The target was a bacterial rhodanese-like domain protein.

Target sequence: MKTIDLAALRAALASSGAAMLLEALPERYFREGHLPGAVHFPHDNVAARAAAVLPDRRARIVVYCASDTCKNSHQAAEELVRLGYEDVAVFVGGKKEWLAAGLPLETEVR

Starting nanobody, numbered sequentially along the chain: EVQLVESGGGLVQPGGSLRLSCAASGFTISSYLMSWVRQAPGKGLEWIGEIWSTGKTLYNPSLKSLVTISRDNSKNTLYLQMNSLRAEDTATYYCTALIASPSSFTDGMEYWGQGTTVTVSS

Structure prediction before any mutation:
């Protein structure tokens, strides 16, 4: 599974051709705060969720969850790869690493 | 060659305001992630905020009410407006650029200016 570090994630999000950023956590955690521009994408029922929000199989996709011990992002990312998505990476450090760097969360729902 | 030159630092009284400038050369600031970072004497680096190529700004939540990041693309210059300054805002302030390859998650280069010093003292 391809991974992305914090610096590379910040660069990807800051560009005008921004990656699709997916939070693989229950809705309660997403509403409490998520990375800027993130879409709620829990790791259950990935095929149906992908059809709804990821129409382009070639899109640059980054998945994250709570921290480096959280498995949800890897599970969601592996299923996306199985479904034919070509450019999927995991931000392993998750919300914890983002907050430790002093970066802000959003609470707005997509 | 990429260069970032900060200016506008100096002595300011508590409660005062100050605008820092970062003149960039060797690249177009509107194409990349631009940030402000500071280091108070005897402390580590503290991220203040950033502006994305899209114009979106993000701020350190503890500083959000005190700072505003903007840019003037015609002058290739980044700004940091600081208000209601306190002694704890005494620091060296750095402008940074993250210049990344569009084809890679990992090929970015981070560039730093030499910094400008702000002293908040009565």
């Amino acid at each position: 599974m391809k991974t992305i570090d914090l610096a590379a994630l910040r660069a990807a999000l800051a560009s005008s051709g921004a990656a699709m950023l997916l939070e693989a956590l229950p809705e309660r955690y997403f509403r409490e705060g998520h990375l800027p521009g993130a879409v709620h994408f829990p790791h259950d029922n990935v095929a149906a969720r992908a059809a709804a929000v990821l129409p382009d199989r070639r899109a640059r996709i980054v998945v994250y969850c709570a921290s480096d011990t959280c498995k949800n992002s890897h599970q969601a990312a592996e299923e996306l790869v199985r479904l034919g998505y070509e450019d999927v990476a995991v931000f392993v450090g998750g919300k914890k690493e983002w907050l430790a760097a002093g970066l802000p969360l959003e609470t707005e729902v997509r | 060659e990429v260069q970032l030159v900060e200016s506008g630092g100096g002595l300011v009284q508590p409660g005062g305001s100050l605008r820092l400038s970062c003149a960039a050369s060797g690249f177009t600031i509107s194409s990349y992630l631009m940030s402000w970072v500071r280091q108070a004497p005897g402390k580590g680096l503290e991220w203040i905020g950033e502006i994305w190529s899209t114009g979106k700004t993000l701020y350190n939540p503890s500083l959000k009410s005190l700072v505003t990041i903007s840019r003037d693309n015609s002058k290739n210059t980044l700004y940091l407006q600081m208000n209601s300054l306190r002694a704890e805002d005494t620091a060296t302030y750095y402008c940074t650029a993250l210049i990344a390859s569009p084809s890679s998650f990992t090929d970015g280069m981070e560039y730093w200016g030499q910094g400008t010093t702000v002293t908040v003292s009565s």

All structures, and all judgments of whether a change helped or harmed binding, were computed rather than measured.

The first mutant combined L33->W in CDR1 with F105->E in CDR3, and ranked far lower than the starting design. Binder L33 had rested against target R10 and A14, and binder F105 against target K2, I4, R60, D87 and A89. The mutant could not be placed reliably on the target. Crowding by tryptophan or the exchange of a hydrophobic ring for a charge could have been responsible.

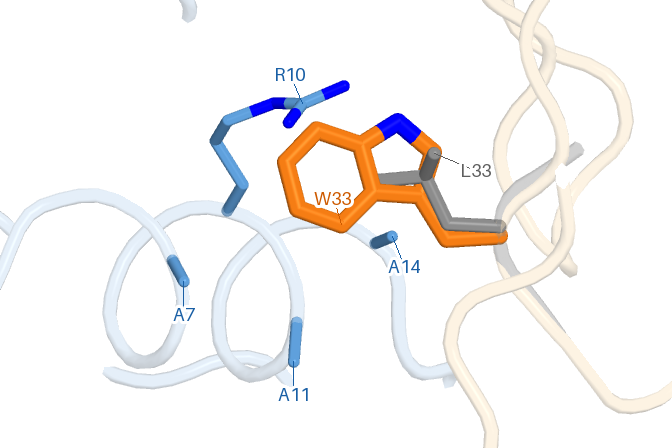
L33->W overlaid on the earlier pose, with the old side chain gray, the new one orange, and target A7, R10, A11 and A14 blue. These views use one predicted model apiece and draw its polar contacts as dashes; some don't hold up in repeat predictions, and the text doesn't count them.

W52->M in CDR2 with L98->Y in CDR3 was predicted to bind much worse than the start. Binder W52 had covered target L13 and A14, while binder L98 met target A11. No dependable pose emerged, perhaps because methionine lacked the broad face of tryptophan, or because tyrosine was too large to lie against this helix.

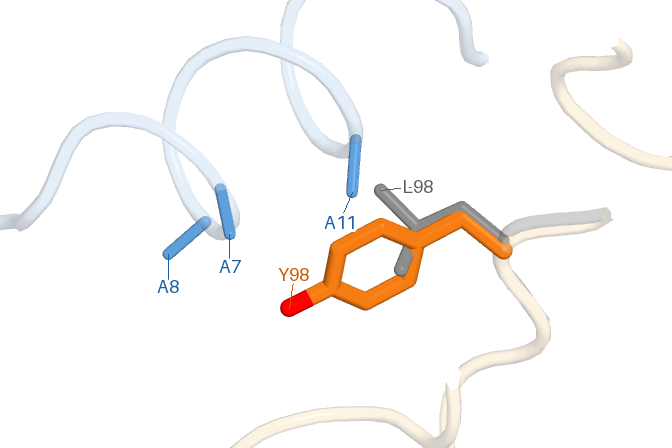
L98->Y overlaid on the earlier pose, beside target A7, A8 and A11.

The single replacement S53->Y in CDR2 ranked lower than the start. The serine had made a backbone-to-backbone hydrogen bond with target A14, and its side chain had bonded to the backbone of target A14 and S16. The mutant's placement was uncertain, suggesting that a large ring fitted poorly so near the target's main chain.

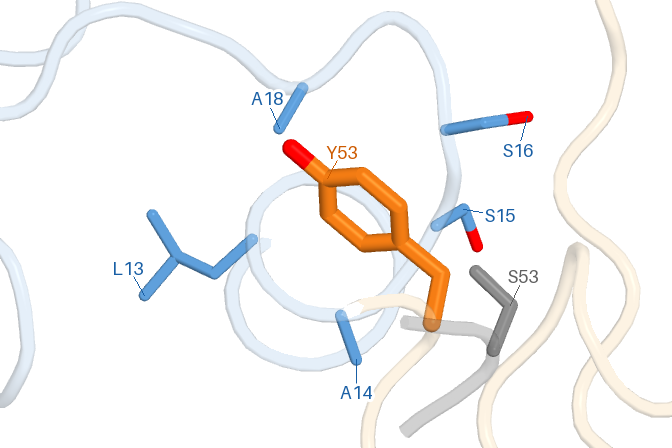
S53->Y beside target L13, A14, S15 and S16.

Pairing S53->V with I99->S in CDR3 improved predicted binding, and this mutant became the running best. Binder V53 kept the main-chain bond to target A14 and traded the hydroxyl's bonds for packing against target A14 and S15. Binder residue 99 made no lasting contact in either form. The fit of a compact nonpolar side chain was a plausible explanation, although the two replacements were not separated.

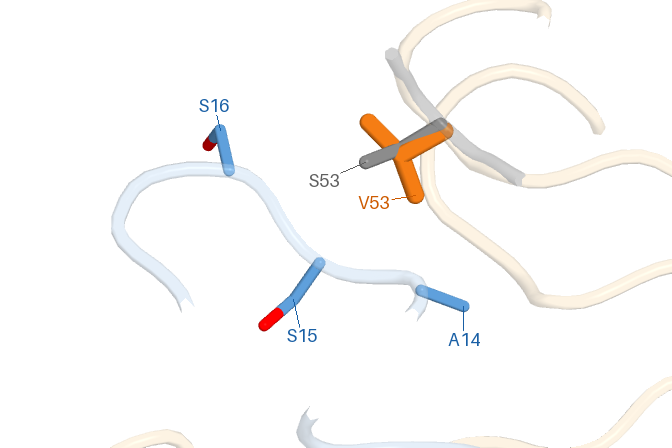
S53->V beside target A14, S15 and S16.

With L58->Y in CDR2 and F105->W, the model judged binding far less likely than for the running best. Binder L58 had lain against target P36 and P104, and binder F105, in that design, against target I4, A12 and R60. Both replacements added bulk, and the absence of a reliable pose suggested that at least one site could not accommodate it.

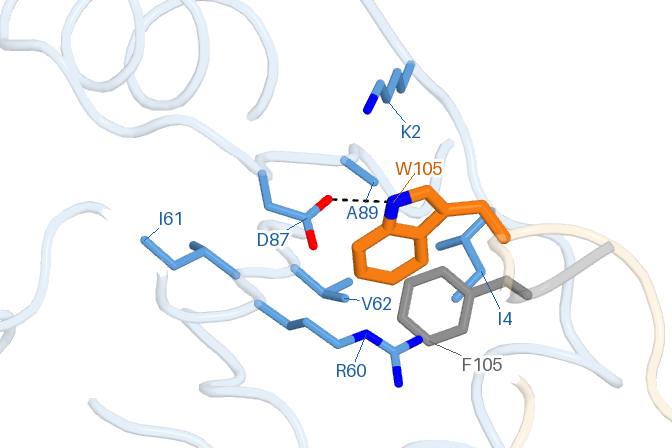
F105->W among target K2, I4, R60, V62, D87 and A89.

W52->R alone ranked far below the running best. The tryptophan had spanned target L13, A14 and P36, whereas the mutant had no well-defined placement. This nonpolar patch probably offered little compensation for removing a charged arginine from water.

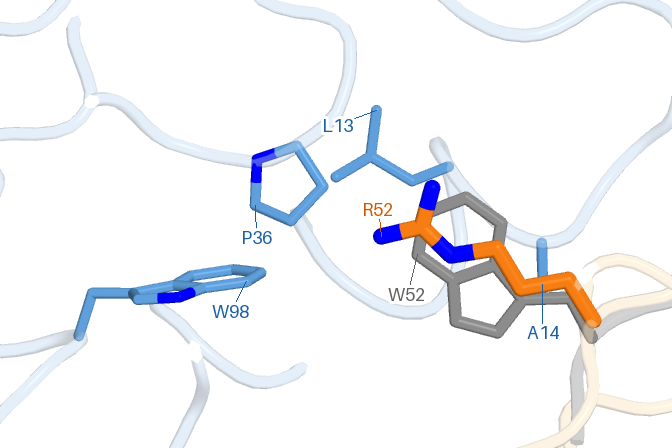
W52->R beside target L13, A14, P36 and W98.

A mutant carrying T54->S in CDR2 and D107->E in CDR3 ranked higher and became the running best. Binder residue 54 only grazed target A14, before and after. Binder D107 had no persistent contact, but the longer E107 reached target A8, while also approaching the like charge of target D5. The added packing may have outweighed that repulsion, though a contribution from binder S54 could not be excluded.

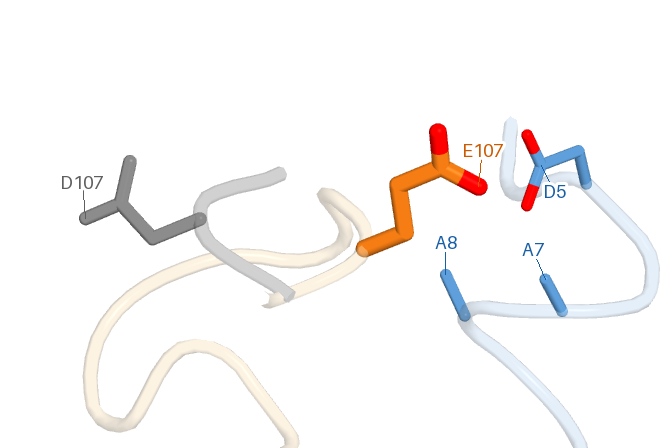
D107->E near target D5, A7 and A8, with the old binder overlaid on the new pose.

Predicted binding worsened with S104->Y and F105->L, both in CDR3. Binder residue 104 exchanged a backbone hydrogen bond to target R60 for contact with target I4. Binder F105 had nestled among target K2, I4, R60, V62, D87 and A89, but leucine merely brushed target A8. The neighboring tyrosine apparently could not make up for these losses.

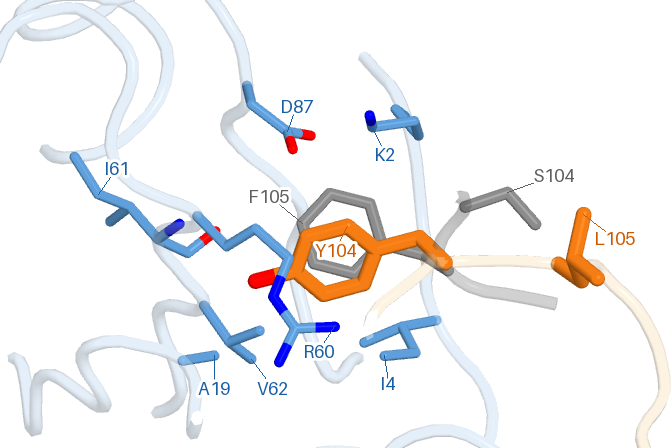
S104->Y and F105->L near target I4, R60, V62 and D87, with the old binder overlaid on the new pose.

S54->V together with A100->K in CDR3 ranked far lower than the running best. Binder residue 54 stayed marginal to target A14, while lysine largely lost the packing that binder A100 had made on target A11. Elsewhere, binder L98 shifted from target A11 to R10, and binder T106 gained target K2 and I4, but binder L58 and F105 lost target P36 and V62, respectively. A long, charged side chain beside the helix may have disturbed the wider fit.

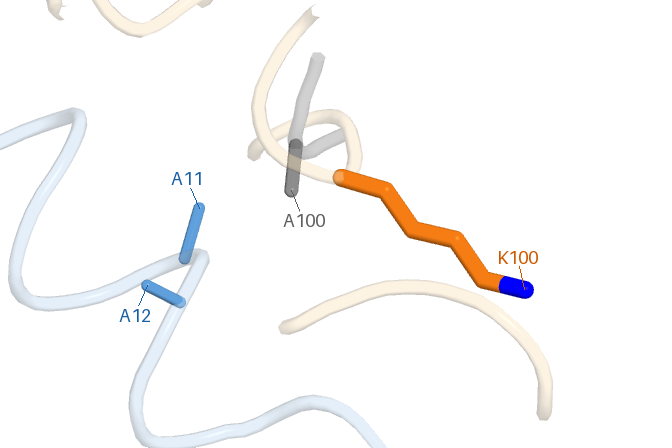
A100->K beside target A11 and A12.

I29->V in CDR1 with E107->D made binding less likely, by the model. Binder residue 29 had no stable contact in either form, and shortening binder residue 107 removed both its packing on target A8 and its closeness to target D5. This supported, without isolating, the idea that reaching the helix was worth some repulsion.

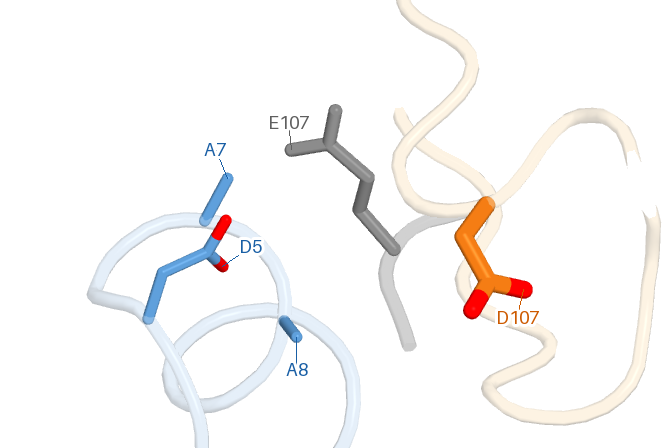
E107->D near target D5, A7 and A8.

The combination of W52->I and S99->M was predicted to bind far worse. Binder W52 had covered target L13, A14 and P36, whereas binder S99 scarcely met target A11. No trustworthy pose was obtained. If the loss arose at position 52, hydrophobicity alone was insufficient there, and the indole's size and shape mattered.

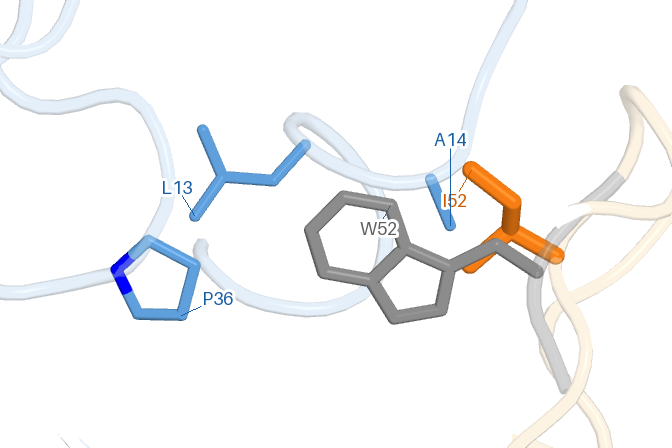
W52->I beside target L13, A14 and P36.

K56->R and L58->I, both in CDR2, gave a much lower rank. Binder R56 preserved the salt bridge to target E106, and binder I58 still met target P36 and P104. Binder L98 even gained contact with target R10, as did binder T106 with target K2 and T3. The contacts did not explain this result.

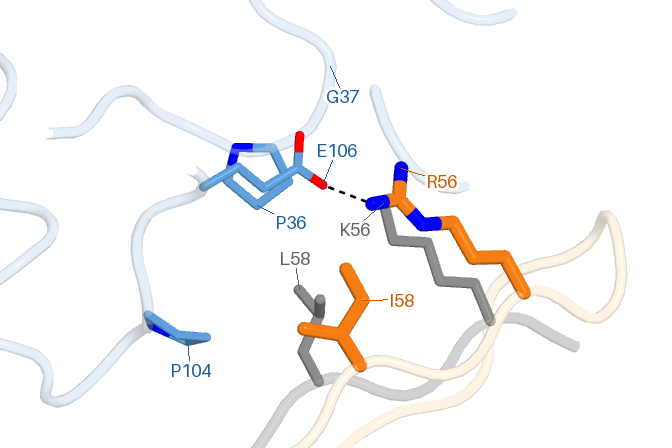
K56->R and L58->I beside target P36, G37, P104 and E106.

The mutant with S35->I in CDR1 and F105->I ranked below the running best. Binder S35 had hydrogen-bonded to target R10, which isoleucine, lacking a hydroxyl, hardly touched. Binder I105 made a backbone hydrogen bond to target R60 in place of the ring's extensive packing. Binder L98 and T106 gained contacts, but binder W47 lost target G102, and binder L58 lost target P36 and P104. Either replacement could have loosened the fit.

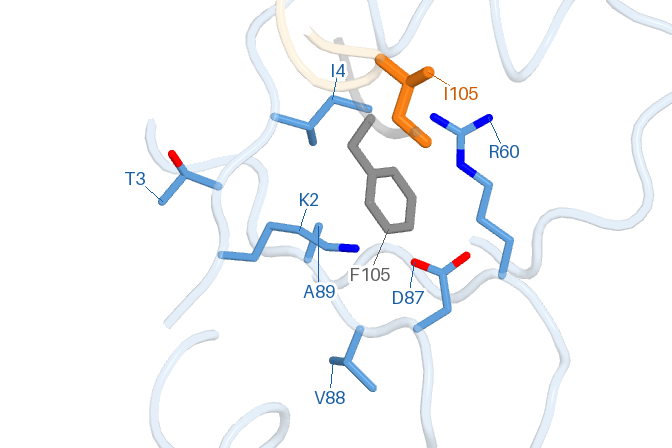
F105->I among target K2, I4, R60, D87 and A89.

By the model, W52->Y with F105->D was far less likely to bind, and its position on the target was unresolved. Tyrosine offered a smaller ring to target L13, A14 and P36. Aspartate put a negative charge where phenylalanine had met the target's nonpolar I4 and V62 and acidic D87, probably a poor match despite target K2 and R60 nearby.

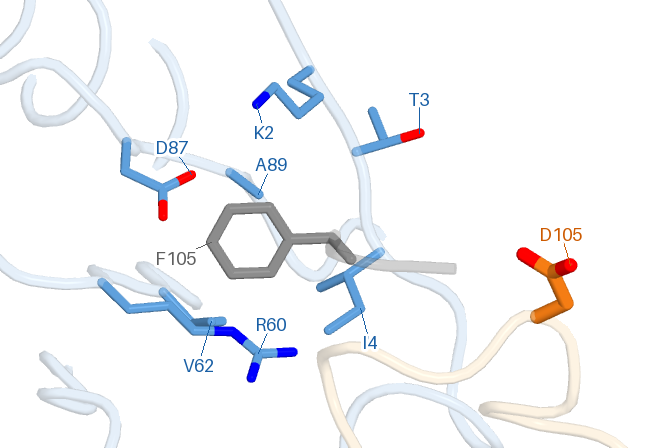
F105->D overlaid on the earlier pose, among target K2, I4, R60, V62 and D87.

Introducing S35->L with E50->Y in CDR2 lowered the rank sharply. Both original residues had engaged target R10, binder S35 through a hydrogen bond and binder E50 through a salt bridge. The mutant yielded no credible pose, plausibly because bulkier, uncharged side chains deprived that arginine of its polar partners.

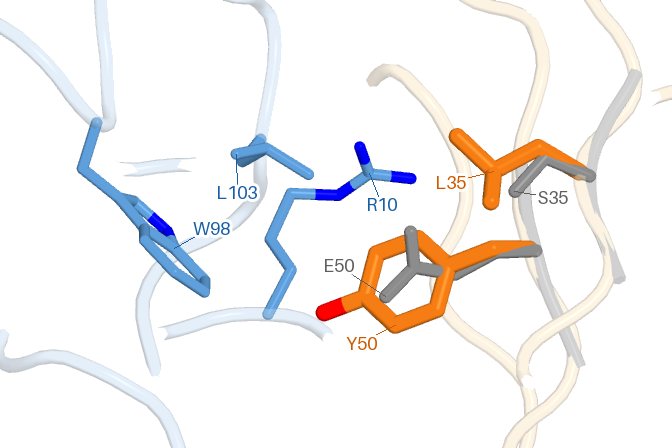
S35->L and E50->Y overlaid on the earlier pose, near target R10, W98 and L103.

The single replacement G108->A in CDR3 was predicted to bind better and became the running best. Glycine had made no consistent contact, whereas alanine packed against target A8. Binder L98 gained target R10 and binder T106 gained target K2 and I4, although binder F105 lost target A89. The added methyl group probably filled a small gap and may also have steadied the loop.

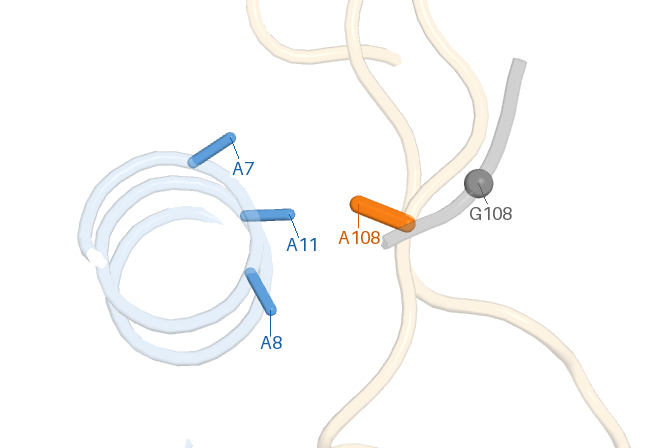
G108->A beside target A7, A8 and A11.

The best design overall carried S53->V, T54->S, I99->S, D107->E and G108->A. It ranked far higher than the start, and its interface was predicted with confidence.

Final sequence: EVQLVESGGGLVQPGGSLRLSCAASGFTISSYLMSWVRQAPGKGLEWIGEIWVSGKTLYNPSLKSLVTISRDNSKNTLYLQMNSLRAEDTATYYCTALSASPSSFTEAMEYWGQGTTVTVSS

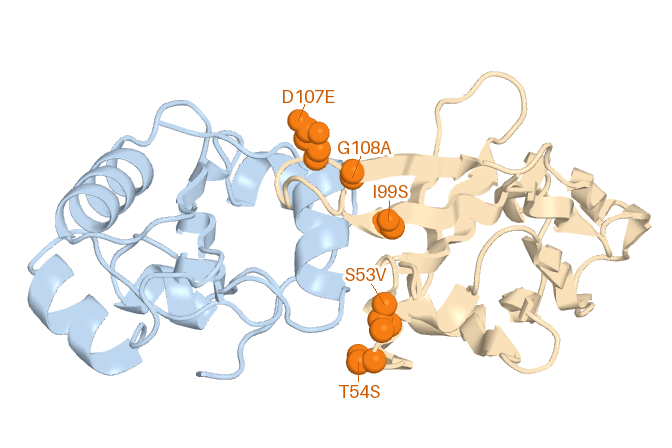
The final complex, with the target pale blue, the binder pale orange, and side chains differing from the start as orange spheres.

Taken together, the predictions favored a binder with aromatic anchors: W52 on target L13, A14 and P36, and F105 among target I4, A19, R60, V62 and D87. They also favored keeping the binder's small polar S35 and acidic E50 as partners for target R10. Along that helix and the following loop, nonpolar side chains of modest size were preferred, as in binder L33, V53, L98 and A108. Binder W47, L58 and P61 gathered around target P104, and binder K56 paired with target E106.

The predictions disfavored charge at either anchor, large rings at binder positions 33, 53, 58 and 98, lysine at binder position 100, and loss of the partners of target R10. Even mutants with other aromatic or aliphatic residues at the anchors ranked lower, although most of these preferences were inferred from paired replacements.